# Designing a Minibinder for a Putative Methyltransferase

The target was a putative methyltransferase from Ilumatobacter.

Target sequence: MPQGLRVAESPTGAGRGVFATQPFAAGDEIERCPMLIAEEGNEEELEAGAVGYVFGWGDGQTALALGYGSLYNHSYSPNATTLETKDELVITATRDIAVGEEIYINYMGTAQEGVWFEVLD

Starting binder: MSEFKRALLRFLQDIIKNQNDYTYAKAVREFREFKEEAEKTYNMSEDDREYLEEHRKKGYEYFKGPRR

Predicted starting complex, target first:
Amino acid sequence: MPQGLRVAESPTGAGRGVFATQPFAAGDEIERCPMLIAEEGNEEELEAGAVGYVFGWGDGQTALALGYGSLYNHSYSPNATTLETKDELVITATRDIAVGEEIYINYMGTAQEGVWFEVLD
Amino acid sequence: MSEFKRALLRFLQDIIKNQNDYTYAKAVREFREFKEEAEKTYNMSEDDREYLEEHRKKGYEYFKGPRR
């Protein structure tokens, strides 16, 4: 089981969430989540089988986070961020997190920035 | 602008216009299908291939975002 973390019902109404049972300082690694990476061509199959609880991974792949990686809830003002390695999702604190605090990540990609290409008529 | 680049931009406009119907995995599949069809349809220059790669990578990053 991941150290310094517990799973409990989130007060946000989003179901279960991940909570700190030890303090984390900004920049601290919270968890390294092993990733179950779908074989090329099975991206949609993993997504369907995991009921949408997948991360986009690498160059066009999908992956299911193990450990507590699929249980972190979303916030637009998160206290943690994700970093992609070859085969792990690393949850890193972006600010100090107190014991008992729920840990959030932002689920959003670059879509909020608008389009990057010349729009044709 | 080459016929290929124009086709790619139209593909991007269509997929973005309908972005609420897409998951990341579905978007990736449609990019792969577009690339396969484009390679059969157009006489792609090296410049066209670089253009495709740039926009494919940015497209993948665009769709890595929100869950639906």

All structures and binding effects here were computed, not measured.

## Candidate 1

The binder received alanine in place of Leu9, leucine in place of Thr23, serine in place of Glu61 and histidine in place of Tyr62. On the target, Leu9 had packed against Phe117 and Leu120, Thr23 had hydrogen-bonded to Glu47, Glu61 had grazed Thr110, and Tyr62 had contacted Ala111 and Trp116.

The prediction flagged a large loss of affinity against the baseline, the best design so far. No reliable pose emerged, perhaps because nonpolar packing and a hydrogen bond were given up together.

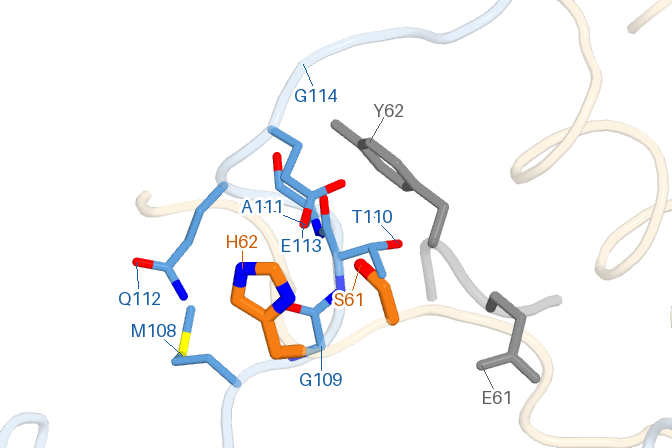
Histidine in place of Tyr62 and serine in place of Glu61, overlaid on the earlier pose near target Met108 to Gly114, with old side chains gray, new ones orange and target residues blue. Only one of the repeated predictions is pictured each time, with dashes for its possible hydrogen bonds; a bond that most other predictions lack is treated as absent in the text.

## Candidate 2

Leucine went in place of Tyr62, which touched target Ala111 and Trp116, and isoleucine in place of Lys64, which formed a salt bridge with target Glu84.

This variant was expected to bind far less tightly than the baseline. Its placement was uncertain. Isoleucine cannot pair with a carboxylate, though losing the aromatic ring may also have mattered.

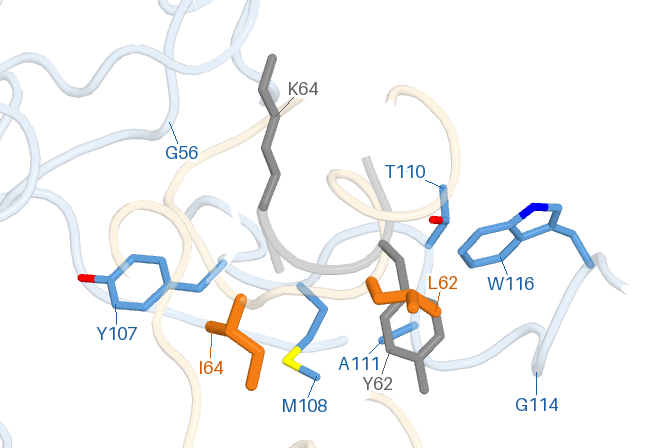
Isoleucine in place of Lys64 and leucine in place of Tyr62, overlaid on the earlier pose near target Gly56 and Trp116.

## Candidate 3

Histidine went in place of Leu9, which lay against target Phe117 and Leu120 from the first helix, and leucine in place of Gly59, which only brushed target Trp116 from the third.

The modelled complex was tighter than the baseline, and both mutations were kept. His9 hydrogen-bonded to the backbone of target Glu118, while Leu59 packed against target Trp116. Either could have helped: histidine offers a polar partner for exposed backbone, and leucine adds nonpolar surface and favors a helix more than glycine does.

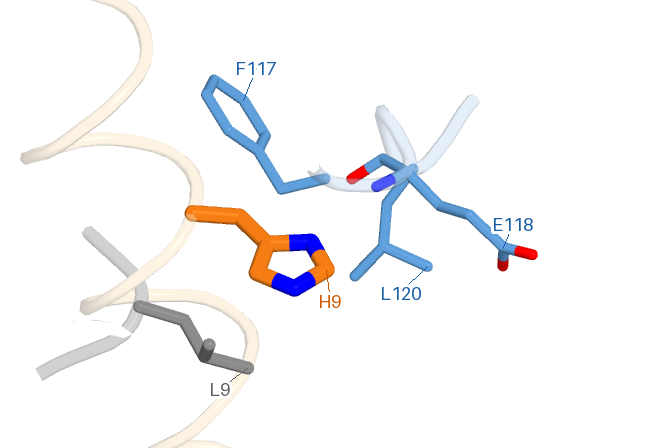
Histidine in place of Leu9, beside target Phe117, Glu118 and Leu120.

## Candidate 4

This candidate had methionine in place of Ala25, arginine in place of Lys58, alanine in place of Leu59 and asparagine in place of Tyr62. On the target, Ala25 had sat against Glu43 and Glu44, Lys58 and Leu59 against Trp116, and Tyr62 against Met108.

The calculation signalled a steep drop in affinity and gave no dependable pose. The smaller side chains at 59 and 62 may have left nonpolar target surface uncovered.

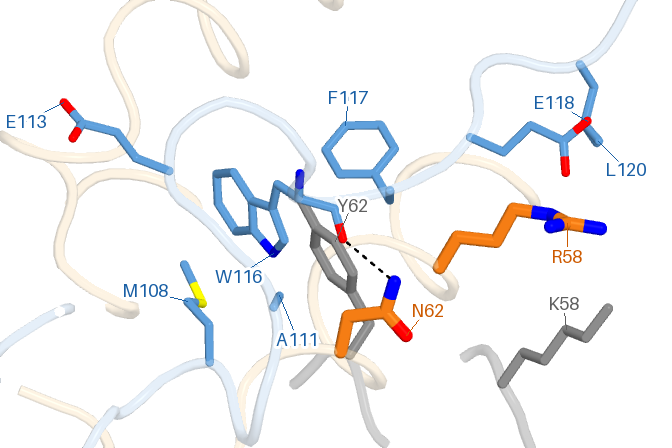
Asparagine in place of Tyr62 and arginine in place of Lys58, near target Met108 and Trp116.

## Candidate 5

Lysine went in place of Arg49, which had no lasting target contact, and arginine in place of Tyr60, which rested on target Asp59 and Gly60.

The variant was predicted to bind much more weakly than the baseline. Arg60 formed a salt bridge with target Glu84, but binder Thr23 and Tyr24 lost hydrogen bonds to target Glu47. In this setting, the new charge pair apparently did not repay the disturbance.

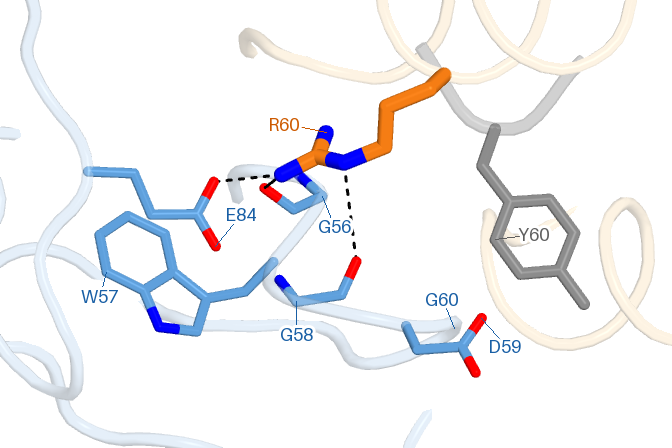
Arginine in place of Tyr60, near target Gly58, Asp59 and Glu84.

## Candidate 6

The mutations were isoleucine in place of Leu12, phenylalanine in place of Lys58, glutamate in place of Leu59 and threonine in place of Lys64. The first three original residues had all touched target Trp116, and Lys64 had paired with target Glu84.

The computed complex was far weaker than the baseline, with no settled pose. Reshaping the tryptophan's surroundings while removing a salt bridge was a plausible cause.

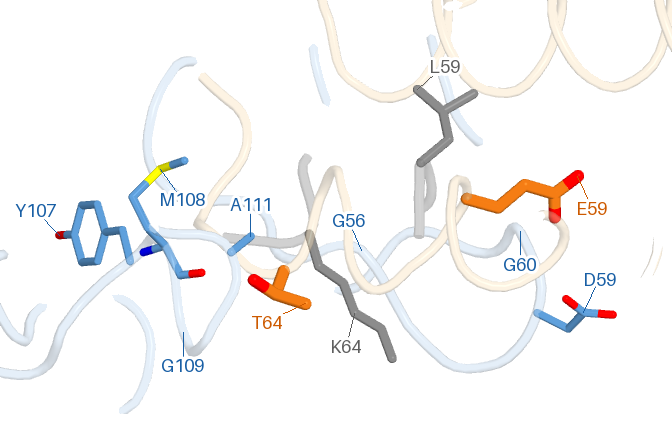
Threonine in place of Lys64 and glutamate in place of Leu59, overlaid on the earlier pose near target Gly56, Asp59 and Met108.

## Candidate 7

Threonine went in place of Ala25, which faced target Glu43, Glu44 and Glu47 from the second helix. With it came lysine in place of Glu30, lysine in place of Arg49 and tyrosine in place of Glu54, all at positions without persistent target contact.

The prediction flagged a gain in affinity, and this became the baseline. Thr25 added a hydrogen bond to target Glu47, and Tyr54 grazed target Trp116. A small hydroxyl side chain plausibly suited the acidic patch, although removing two glutamates may also have eased repulsion from it.

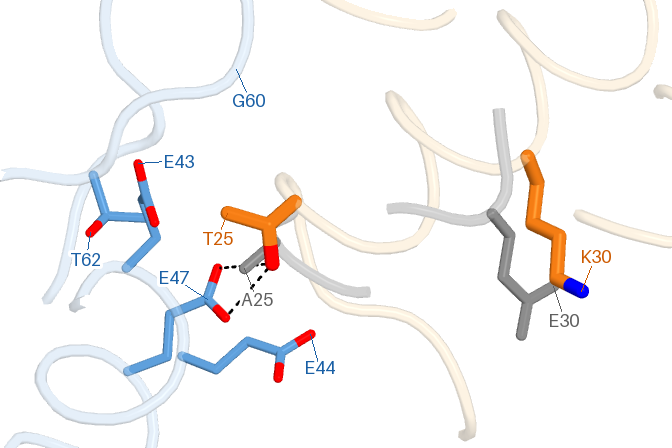
Threonine in place of Ala25 and lysine in place of Glu30, with target Glu43, Glu44 and Glu47.

## Candidate 8

Aspartate went in place of Val28, which packed on target Gly60, and glutamate in place of Arg68. That terminal arginine had lain against target Tyr53 and Tyr107 and hydrogen-bonded to the backbone of target Gly52 and Ser70.

This variant was expected to bind far less tightly than the baseline, and could not be placed reliably. Carboxylates probably suited neither site: burying one is costly, and they cannot donate hydrogen bonds as arginine does.

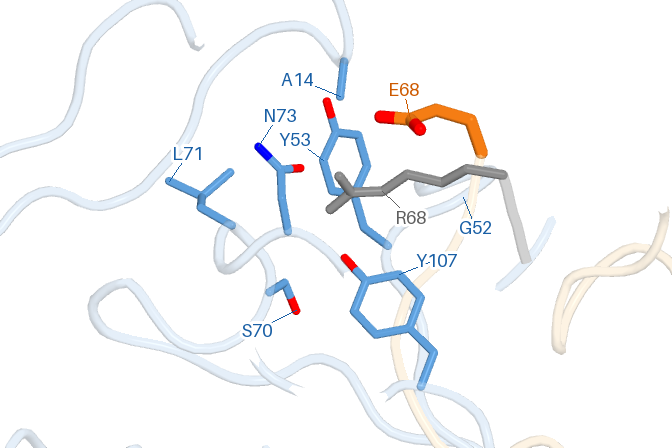
Glutamate in place of Arg68, near target Gly52, Tyr53, Ser70 and Tyr107.

## Candidate 9

Glutamate went in place of Tyr62, which contacted target Met108 and Trp116, and leucine in place of Arg68, which nestled against target Tyr53 and Tyr107.

The modelled complex was much weaker than the baseline. The binder shifted, bringing Glu62 against target Gln112 and Trp116 and Leu68 against target Val54 to Gly56. Without the arginine's hydrogen bonds, the tail had seemingly lost its anchor.

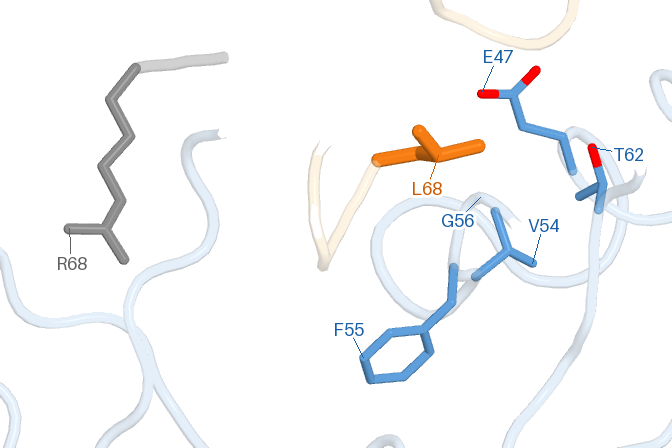
Leucine in place of Arg68 near target Val54 to Gly56, with the old binder overlaid on the new pose.

## Candidate 10

This candidate had arginine in place of Met1, valine in place of Leu59, arginine in place of Gly65 and glutamine in place of Pro66. On the target, Met1 had grazed Leu120, Leu59 had touched Trp116, Gly65 had bonded backbone to backbone with Tyr107, and Pro66 had packed against Tyr53, Phe55 and Tyr107.

The calculation signalled a loss of affinity. The pose moved: Val59 kept its contact, but Arg65 and Gln66 turned to target Gly109 and Met108. Glycine and proline may have shaped the tail to fit the aromatic patch.

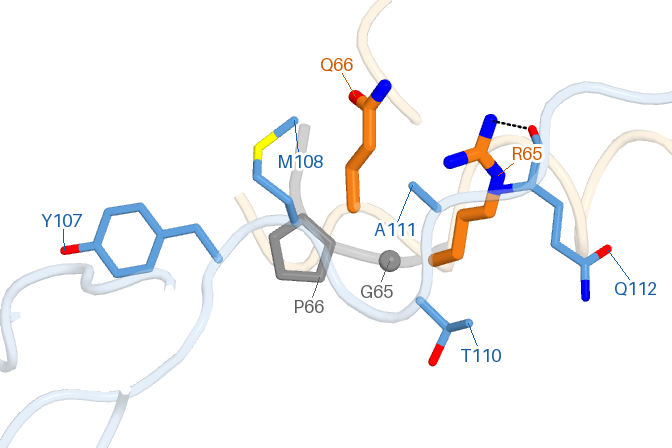
Glutamine in place of Pro66 and arginine in place of Gly65 near target Tyr107 and Met108, with the old binder overlaid on the new pose.

## Candidate 11

Glutamate went in place of Asp48, which made no regular target contact, and arginine in place of Tyr60, which leaned on target Asp59.

The variant was predicted to bind more tightly and became the baseline. Arg60 formed a salt bridge with target Asp59, while binder Thr25 exchanged its bonds to target Glu47 for one to the backbone of target Gly60. The same arginine had reached target Glu84 in candidate 5, so its value probably depended on the surrounding sequence. A contribution from Glu48 could not be excluded.

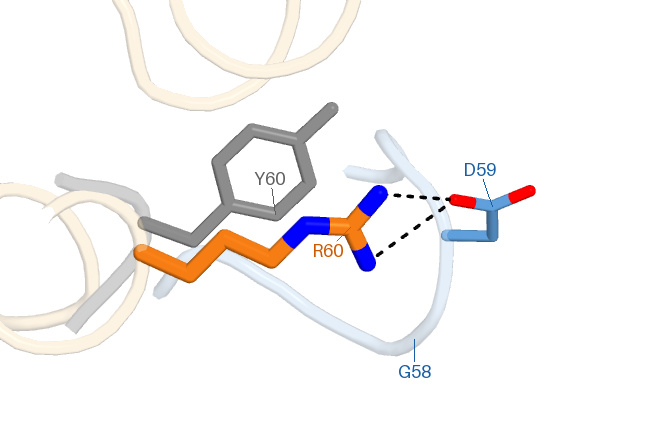
Arginine in place of Tyr60, beside target Gly58 and Asp59.

## Candidate 12

Lysine went in place of Glu61, which skimmed target Tyr107 to Gly109, and also in place of Arg68, which hydrogen-bonded to target Gly52, Tyr72 and Tyr107.

The computed complex was far weaker than the baseline. The pose shifted and Lys61 made no lasting contact. Lys68 still reached target Tyr53 and Tyr107 but lost the bonds to target Gly52 and Tyr72, suggesting that charge alone could not replace arginine's broad, flat hydrogen-bonding group.

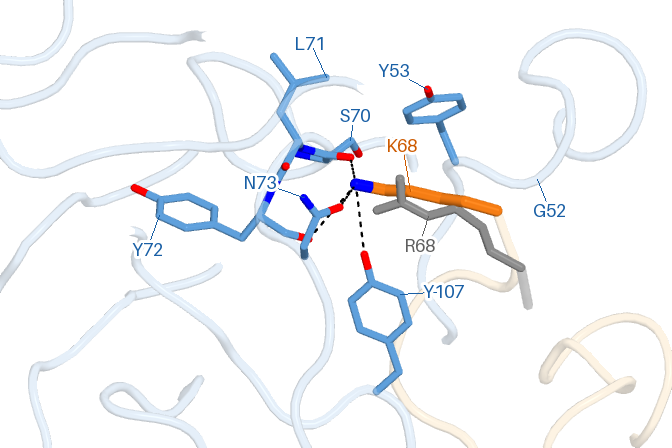
Lysine in place of Arg68, among target Gly52, Tyr53, Ser70, Tyr72 and Tyr107.

## Candidate 13

Phenylalanine went in place of Leu12 and valine in place of Ile16. Both original residues had packed against target Trp116 and Phe117.

The prediction flagged a large loss of affinity, and no trustworthy pose resulted. Both replacements were hydrophobic, so the likely problem was shape.

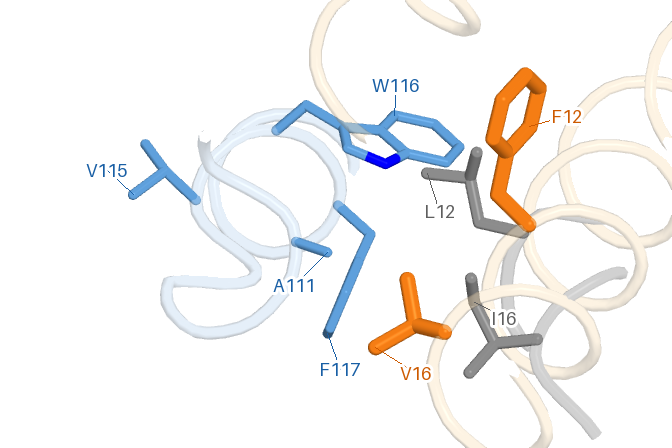
Phenylalanine in place of Leu12 and valine in place of Ile16, near target Val115, Trp116 and Phe117.

## Candidate 14

Glutamate went in place of Lys64, the partner of target Glu84, and tyrosine in place of Arg67, which lightly touched target Gly52 and Met108.

This variant was expected to bind much less tightly than the baseline. Its pose was unresolved. The charge reversal probably turned attraction to target Glu84 into repulsion.

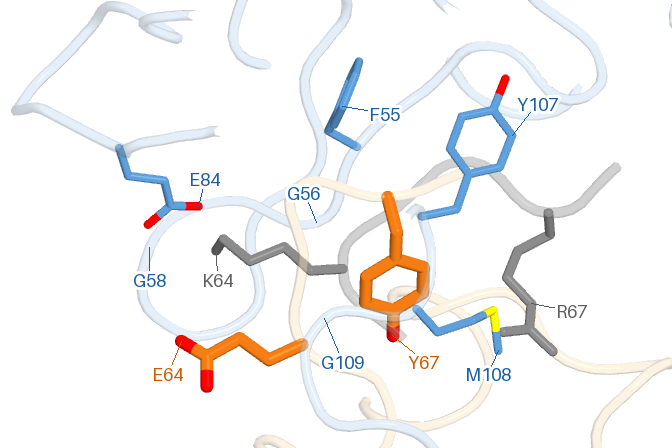
Glutamate in place of Lys64 and tyrosine in place of Arg67, near target Gly56, Glu84 and Met108.

## Candidate 15

Asparagine went in place of Gln13, which packed along target Phe117, Val119 and Leu120, and alanine in place of Lys64, which paired with target Glu84.

The modelled complex was far weaker than the baseline. Asn13 and Ala64 retained hydrogen bonds to the target backbone, but their predecessors' packing and the salt bridge disappeared. Both side chains appeared too short.

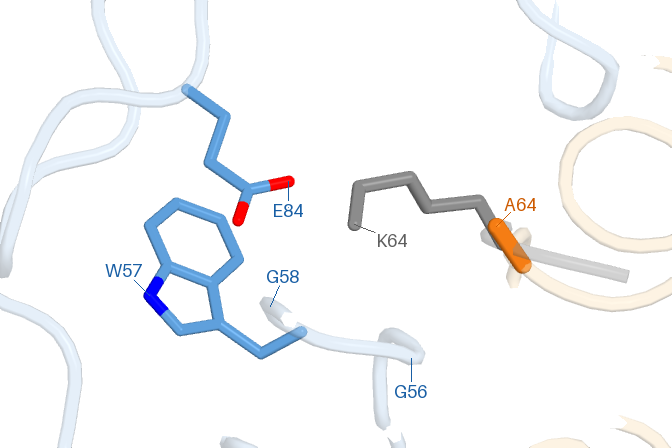
Alanine in place of Lys64, near target Gly56 and Glu84.

## Candidate 16

Lysine went in place of Gln13, which also hydrogen-bonded to the backbone of target Leu120, and glutamine in place of Lys58, which lay on target Trp116.

The calculation signalled a sharp fall in affinity. Gln58 kept its contact, whereas Lys13 turned to target Asp121, and binder His9 lost its bond to target Glu118. A salt bridge at the chain end was probably poor compensation for the glutamine's close fit.

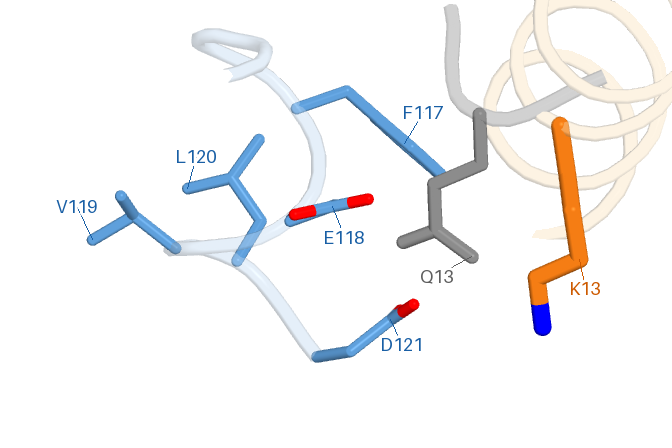
Lysine in place of Gln13, beside target Phe117 to Asp121.

## Candidate 17

Lysine went in place of Arg6, which touched target Leu120, and phenylalanine in place of Leu12, which met target Trp116 and Phe117.

The variant was predicted to bind far more weakly than the baseline and lacked a credible pose. The mutation shared with candidate 13 suggested, without proving, that a ring crowded position 12.

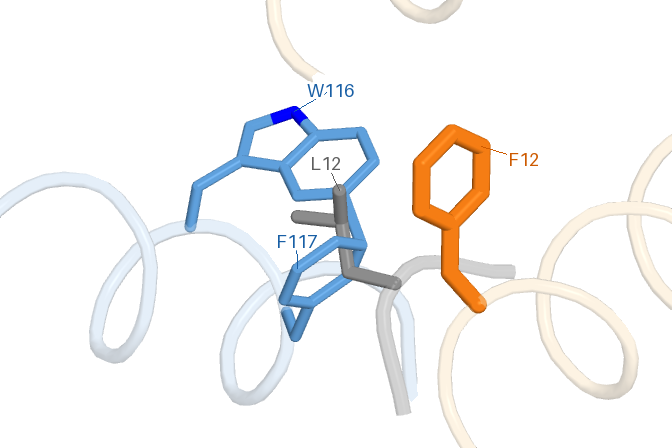
Phenylalanine in place of Leu12, beside target Trp116 and Phe117.

## Candidate 18

Alanine went in place of Leu12, which packed against target Trp116 and Phe117, and aspartate in place of Glu61, which skimmed target Tyr107 to Gly109.

The computed complex was much weaker than the baseline. Both new residues kept those partners, but binder Met1 and Arg6 lost target Leu120. The smaller alanine may have let the first helix settle differently.

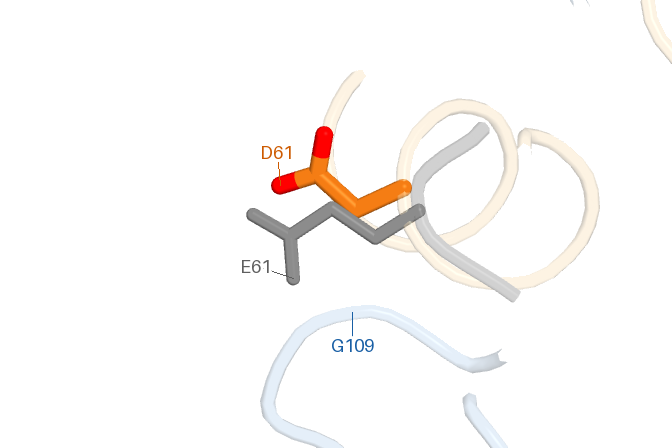
Aspartate in place of Glu61, near target Gly109.

## Candidate 19

The mutations were alanine in place of Arg10, serine in place of Thr25, arginine in place of His55 and phenylalanine in place of Leu59. On the target, Arg10 had hydrogen-bonded to Asp121, Thr25 to Gly60 and Thr62, and His55 to Trp116, against which Leu59 packed.

The prediction flagged a large loss of affinity. With no reliable pose, the contacts could not identify the cause.

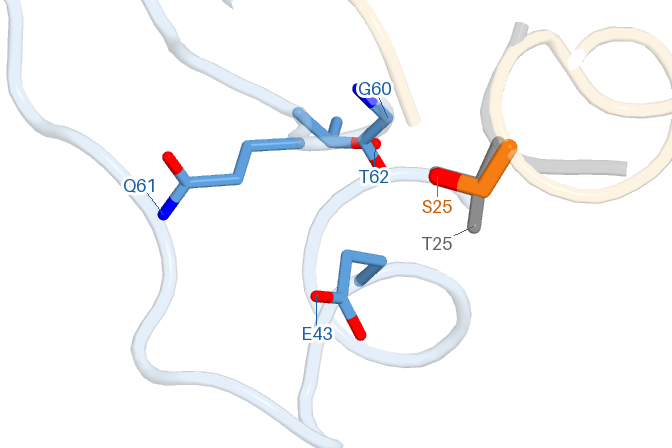
Serine in place of Thr25, overlaid on the earlier pose near target Glu43, Gly60 and Thr62.

## What the Target Favored

Candidate 11 was the best design, with a confidently modelled interface and far stronger predicted binding than the start. It carried His9, Thr25, Lys30, Glu48, Lys49, Tyr54, Leu59 and Arg60.

Final binder: MSEFKRALHRFLQDIIKNQNDYTYTKAVRKFREFKEEAEKTYNMSEDEKEYLEYHRKKLREYFKGPRR

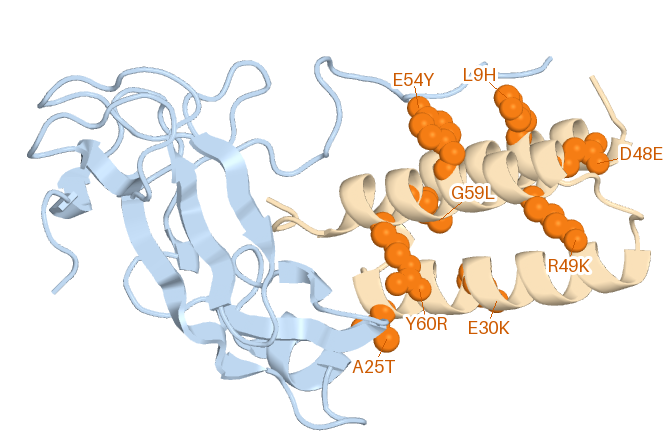
The final complex, with the target pale blue, the binder pale orange and side chains that differ from the start as orange spheres.

Because mutations always came in groups, each preference was an inference. The predictions favored closely fitted packing around target Trp116 and Phe117, supplied by binder Leu12, Ile16, Lys58, Leu59 and Tyr62. Along the target's final residues, they favored binder His9 and Gln13, polar side chains that could both pack and hydrogen-bond to backbone.

Near target Gly60, the preferred binder residues were aromatic Tyr24, small polar Thr25 and nonpolar Val28. Target Glu84 was best met by binder Lys64, and target Asp59 by binder Arg60, though only in a suitable background. Binder Gly65, Pro66 and Arg68 held the tail against target Tyr53 and Tyr107.

The predictions disfavored designs that resized binder Leu12 or Leu59, replaced Gln13 or Tyr62, removed the positive charge at 64, or exchanged Arg68, even for lysine.